Designing a minibinder against a Patescibacteria Nudix hydrolase

This site on a Nudix hydrolase domain-containing protein from a Patescibacteria bacterium poses a mixed chemical problem. A strand rich in tyrosine lies near a helix whose small hydrophobic side chains are interspersed with charged ones, so a binder must cover nonpolar surface while accommodating the charges around it. All structures here are predictions, and every effect on binding is calculated from them rather than measured.

Target sequence: MHNNFYASGFLYHPPSQQILLQQKVSIDNMSSEWLLFGGVYQEKEDPEELFRNLVLDLLDMEIREVLPVYSYLNENSDEFQYIVYSQLGELRNFSSKNGQTFGWFTFKEVLKLKVTEQTKHDIVVGQRVIEAAMRKSLGEHTFQ

Starting binder, 65 residues: MTKEEYFAELRKILDALEAKGYDSEELKMMREALDRQSKNKKISARYFYVFVEMVLTFIYDIIYQ

The two are predicted to dock like this:
Amino acid sequence: MHNNFYASGFLYHPPSQQILLQQKVSIDNMSSEWLLFGGVYQEKEDPEELFRNLVLDLLDMEIREVLPVYSYLNENSDEFQYIVYSQLGELRNFSSKNGQTFGWFTFKEVLKLKVTEQTKHDIVVGQRVIEAAMRKSLGEHTFQ
Amino acid sequence: MTKEEYFAELRKILDALEAKGYDSEELKMMREALDRQSKNKKISARYFYVFVEMVLTFIYDIIYQ
């Protein structure tokens, strides 16, 4: 028996401190919500590999390292969510594909976007994870 | 200390900060995230330590702002 699991995430550009999100274009062009990149995987798959494949399919780009944000069990479905990110060295623009458009936003700009409350929480936690990782790396460089 | 005990200690600290008058939307989000993490019985060590380190950094920022 399988439960479906989700891996969702964003791309992060450290020099500009921006994240890449996607926006679905509805059939009637009424949807304007911004979303993480998300997919479904089975328990035997690596959530990082699922995210890597999703990015390859959607953006025609290979990413190497996928980093954790957090994981949680959805309250109403008993499905696990894995939230991840990857870093890019360059701030690229991506053409629309498969009814999706893409945009780079600072974390402050994300607070003004149309996002679900869960997406907002995932990004806020992600921001804090990234900041903690940066401070740990900077501390090791500076104080060691 | 078990993962459950560690999450309980972190929750106590967040509760104490709220009781001292720190009242922000981010604190509410962090409490919700912590509560969700404590329900995750299959959290891997990698995800656990990343999350704990993040919460400790958040707490540090509140205390030393």

The binder meets the target through helix 2, helix 3 and the loop between them. The starting sequence is the first working design, and each trial is made from, and compared with, the working design of the moment.

Trial 1. M29P+F51Y+E53R is predicted to bind much more weakly. In binder helix 2, Met29 lies against the target's Lys120, His121 and Val124, whereas proline makes no lasting contact and may distort the helix. In helix 3, Tyr51 still meets target Tyr70, but Arg53 replaces a salt bridge to target Lys136 with packing against Lys136 and Phe143. Binder Glu26 and Asp61 also lose their salt bridges to target Arg128. The damage cannot be assigned to one change.

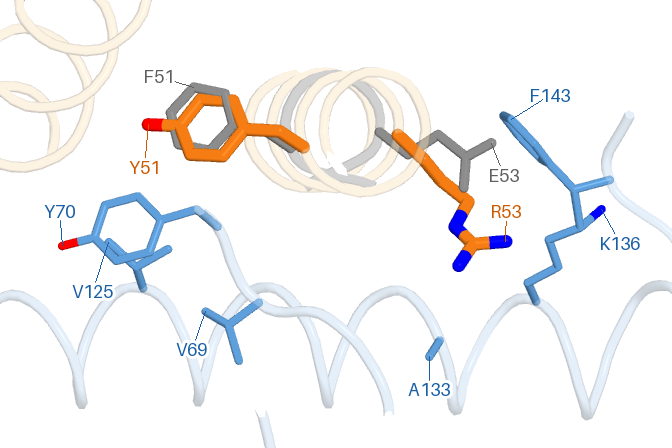
E53R and F51Y near target Tyr70, Lys136 and Phe143, with old side chains gray, new ones orange and target residues blue. In every panel, a dashed line is a polar contact in that particular model; the text follows the consensus of the predictions, so the two can differ.

Trial 2. E32M+Q37N+Y47L is strongly disfavored by the calculation. In helix 2, Met32 touches target His121 without the glutamate's hydrogen bond, while Asn37 stays on Tyr70. In helix 3, Tyr47 spans target Pro68, Tyr70, Ser71 and Tyr82; leucine no longer reaches Ser71, and binder Val50 slips off Pro68. Looser packing along the strand may contribute.

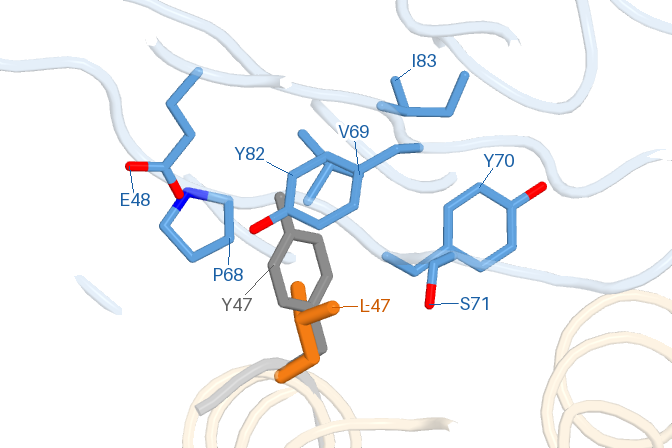
Y47L beside target Pro68, Tyr70, Ser71 and Tyr82.

Trial 3. Y47T alone is computed to be unfavorable. Threonine keeps Pro68, Tyr70 and Tyr82 but loses Ser71, and binder Arg36 loses its hydrogen bond to target Gln118. A small side chain probably cannot cover this patch as an aromatic ring does.

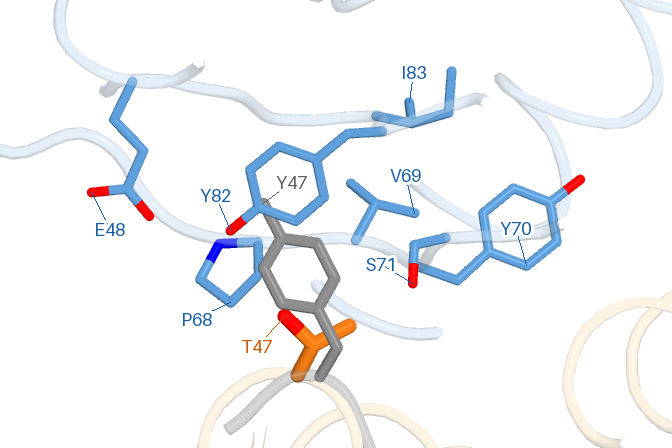
Y47T with target Pro68, Tyr70, Ser71 and Tyr82.

Trial 4. E26I+N40S+Y47L is predicted to impair binding severely. No reliable placement of the binder emerges, so new contacts cannot be read. The changes remove the helix 2 glutamate that pairs with target Arg128, the loop asparagine that hydrogen-bonds to Ser71, and again the ring at 47.

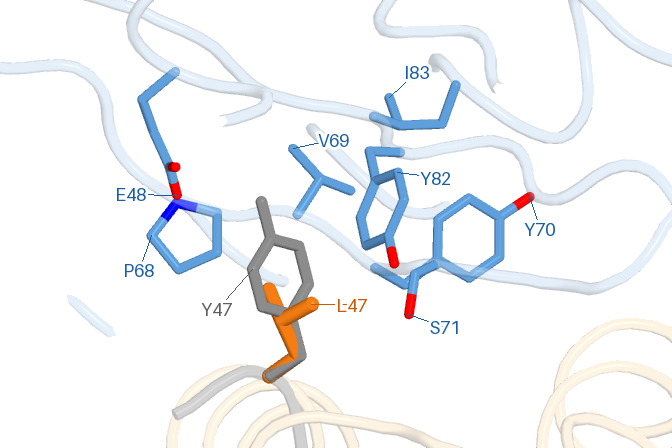
Y47L, overlaid on the earlier design's pose, near target Pro68, Tyr70 and Tyr82.

Trial 5. F58M, in helix 3, is predicted to destabilize the complex. Both side chains rest on target Arg128, so the contacts alone do not explain this. A flat ring may suit the arginine better than a flexible thioether.

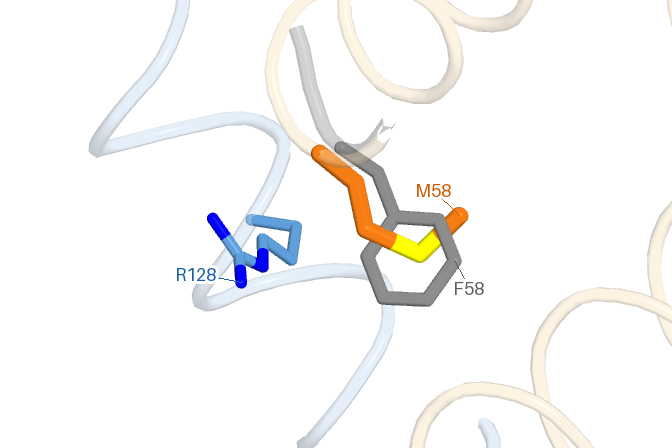
F58M next to target Arg128.

Trial 6. Q37F+N40V+T57G leaves predicted binding about the same, and is not kept. Phe37 extends from target Tyr70 to Ser71. Val40 gives up the hydrogen bonds to Ser71 but lies against Tyr72 and Phe80. In helix 3, glycine largely abandons Thr57's contact with target Ala132 and Arg135. Gains and losses may cancel.

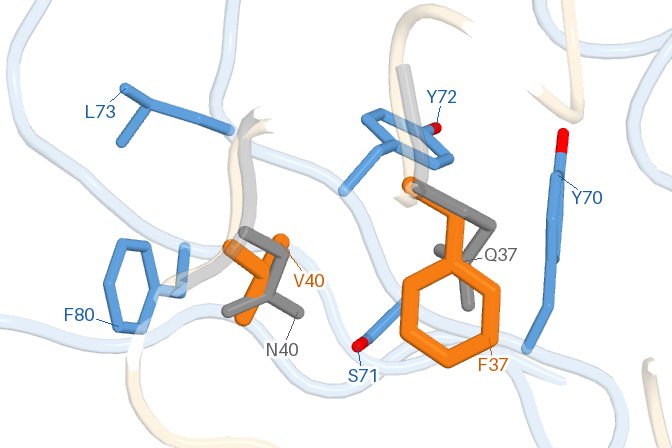
N40V and Q37F beside target Tyr70, Ser71, Tyr72 and Phe80.

Trial 7. R36M, in helix 2, is computed to be neutral, and the arginine stays. Methionine preserves the packing on target Tyr72 without the hydrogen bond to Gln118, suggesting that this bond is dispensable.

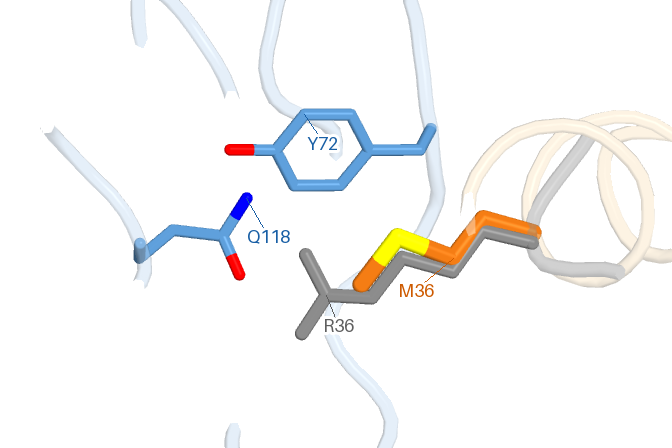
R36M with target Tyr72 and Gln118.

Trial 8. With R36V, the binder is predicted to bind more weakly. Valine also touches Tyr72 and lacks the Gln118 bond, so the difference from methionine probably lies elsewhere: a short, β-branched side chain may cover the ring less well and suit the helix poorly.

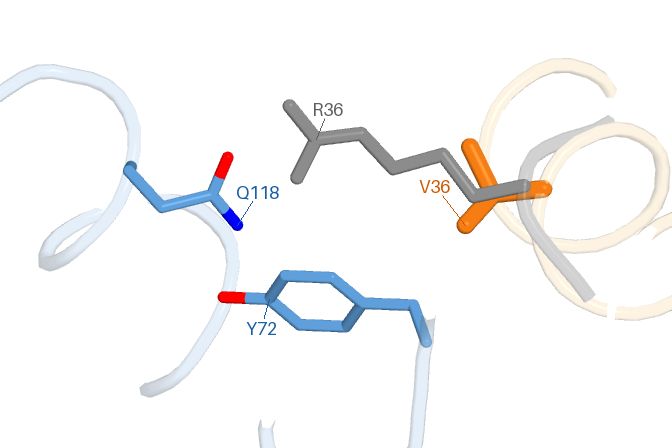
R36V with target Tyr72 and Gln118.

Trial 9. E53D makes no appreciable difference to the calculation and is not retained. The shorter acid still forms the salt bridge from helix 3 to target Lys136.

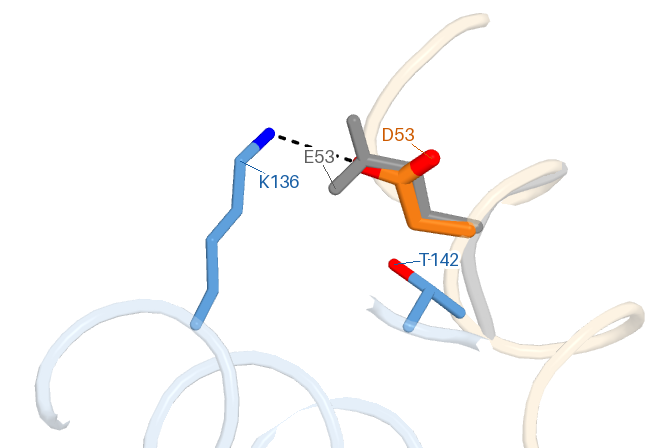
E53D near target Lys136 and Thr142.

Trial 10. For T57D, predicted binding is essentially unchanged, so threonine remains. Aspartate keeps the packing on target Ala132 and Arg135, adds a salt bridge to Arg135 and hydrogen-bonds to His141. However, binder Asp61 loses its own bridge to Arg135, so one acid may simply be replacing another.

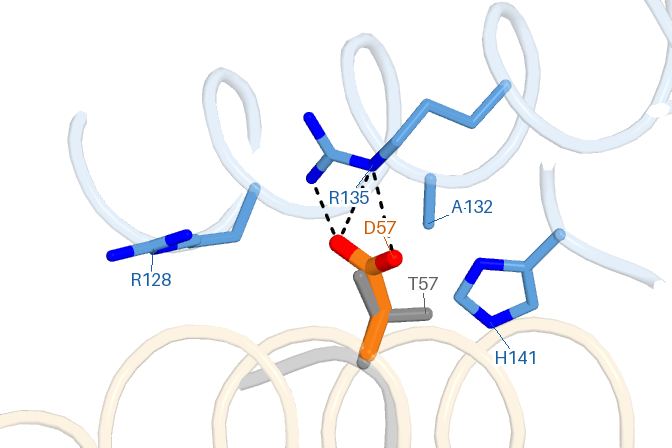
T57D among target Ala132, Arg135 and His141.

Trial 11. M29I is predicted to bind more tightly, and becomes the working design. Isoleucine holds on to target His121 and Val124 but releases Lys120, which now forms a salt bridge with binder Glu25. The compact hydrophobic side chain plausibly fits the helix surface while leaving the lysine free to pair.

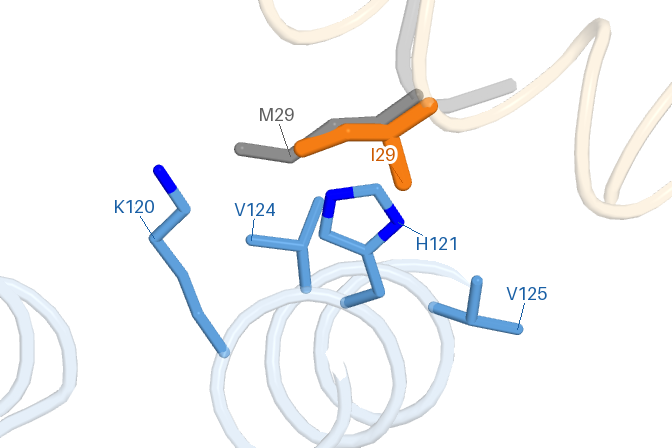
M29I against target Lys120, His121 and Val124.

Trial 12. Q37L+Y47T+V50A is computed to be highly unfavorable. In the working design, Gln37 lies on target Tyr70 and hydrogen-bonds to the Ser71 backbone; leucine only touches Ser71. Thr47 loses Ser71 and Tyr82, while Ala50, in helix 3, leaves Val129 and scarcely reaches Pro68. Together the changes probably leave the strand poorly covered.

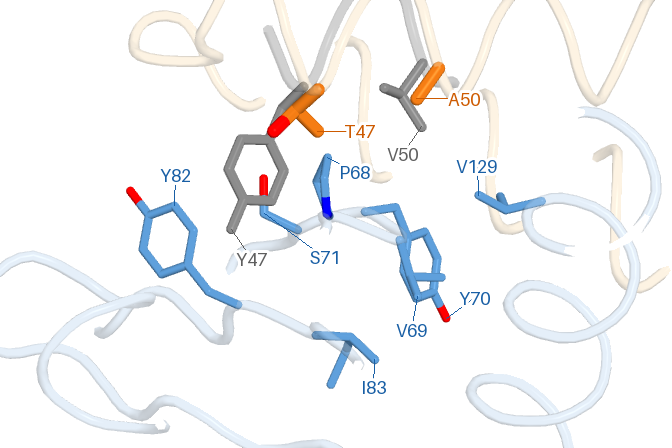
Y47T and V50A near target Pro68, Tyr70, Tyr82 and Val129.

Trial 13. The calculation strongly disfavors E26Q+Q37R+K42E. Gln26 reduces the salt bridge with target Arg128 to a hydrogen bond. Arg37 only grazes Tyr70, Ser71 and Tyr72, and in the loop Glu42 loses most of the lysine's contact with Phe80. Any of these losses could be responsible.

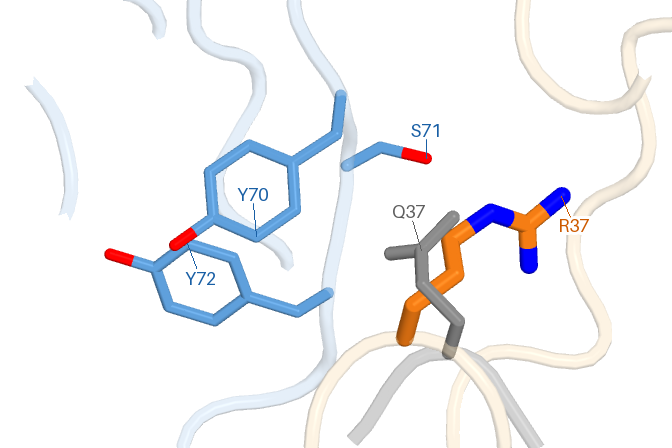
Q37R beside target Tyr70, Ser71 and Tyr72.

Trial 14. I29D is predicted to destabilize the complex markedly. Aspartate leaves target His121 and hardly meets Val124. Binder Met30 also loses target Val125, and the Glu25 bridge to Lys120 disappears. A short, charged side chain seems ill suited to this nonpolar patch.

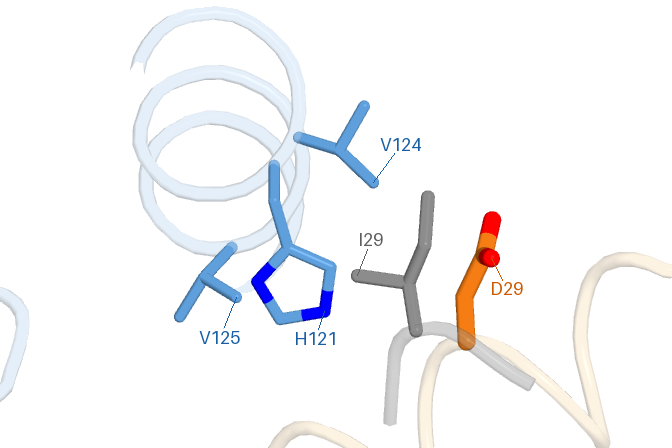
I29D near target His121, Val124 and Val125.

Trial 15. F7Y+Q37F+E53N is predicted to improve binding, and all three changes enter the working design. Position 7, in helix 1, has no persistent target contact with either residue. Phe37 trades the backbone hydrogen bond for packing on target Ser71 as well as Tyr70. Asn53 gives up the Lys136 salt bridge and just brushes Ala132. Binder Glu26 gains contact with Val124 and Asn40 a hydrogen bond to Tyr82, while Glu32 loses its bond to His121. Aromatic packing at 37 is a plausible contributor, but Q37F was also part of the neutral trial 6 and is never tested alone.

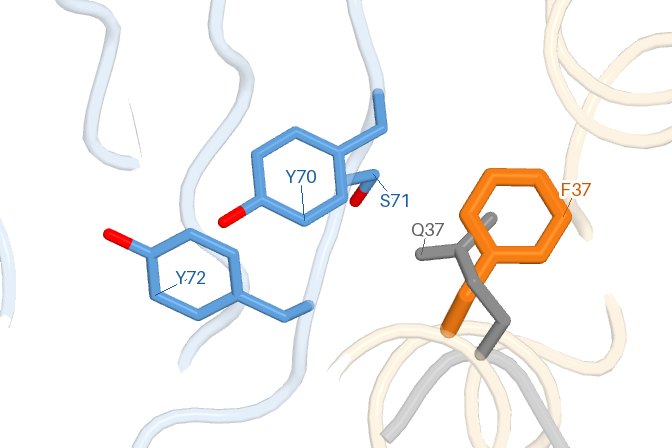
Q37F against target Tyr70, Ser71 and Tyr72.

Trial 16. I29Q+M54Q+T57Y is predicted to impair binding greatly, and is discarded. The complex cannot be modelled with confidence. Glutamines replace Ile29 and Met54, the helix 3 residue lying on target Arg128 and Val129, while a bulky ring replaces the threonine facing Ala132. Lost hydrophobic contact and crowding are both possible causes.

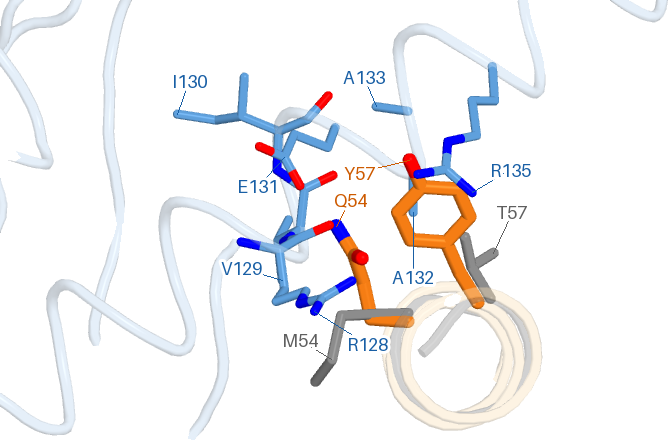
M54Q and T57Y, overlaid on the earlier design's pose, near target Arg128, Val129, Ala132 and Arg135.

The best design is that of trial 15, carrying F7Y+M29I+Q37F+E53N. Its interface is confidently modelled, and it is predicted to bind much more tightly than the starting binder.

Final sequence: MTKEEYYAELRKILDALEAKGYDSEELKIMREALDRFSKNKKISARYFYVFVNMVLTFIYDIIYQ

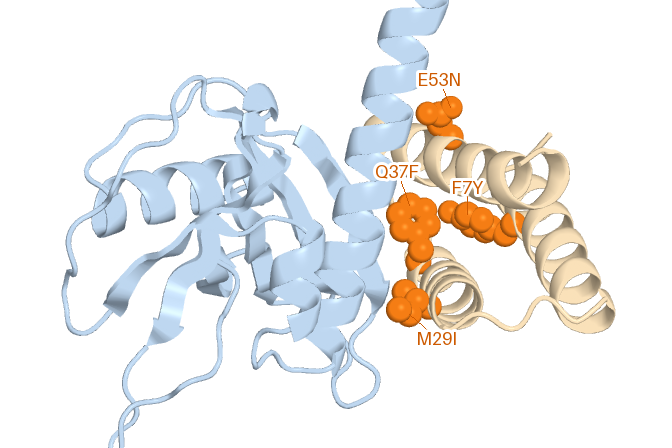
The final complex, with the target pale blue, the binder pale orange and the side chains that differ from the start as orange spheres.

The predictions favor broad nonpolar coverage of this target, bordered by acids. Against the strand, they favor tyrosine at binder position 47, over target Pro68, Tyr70 and Tyr82, and a long side chain at 36, on Tyr72. Phe37, Val50 and Phe51 complete that surface, though their individual contributions are untested. Against the helix, they favor isoleucine at 29, on His121 and Val124, and phenylalanine at 58, on Arg128, with Met30 and Met54 covering Val125 and Val129. Binder Glu25, Glu26 and Asp61 pair with target Lys120, Arg128 and Arg135, whereas the Lys136 bridge appears expendable and an extra acid at 57 brings no predicted gain. The calculations argue against an acid at 29, a smaller residue at 47, valine at 36 and methionine at 58.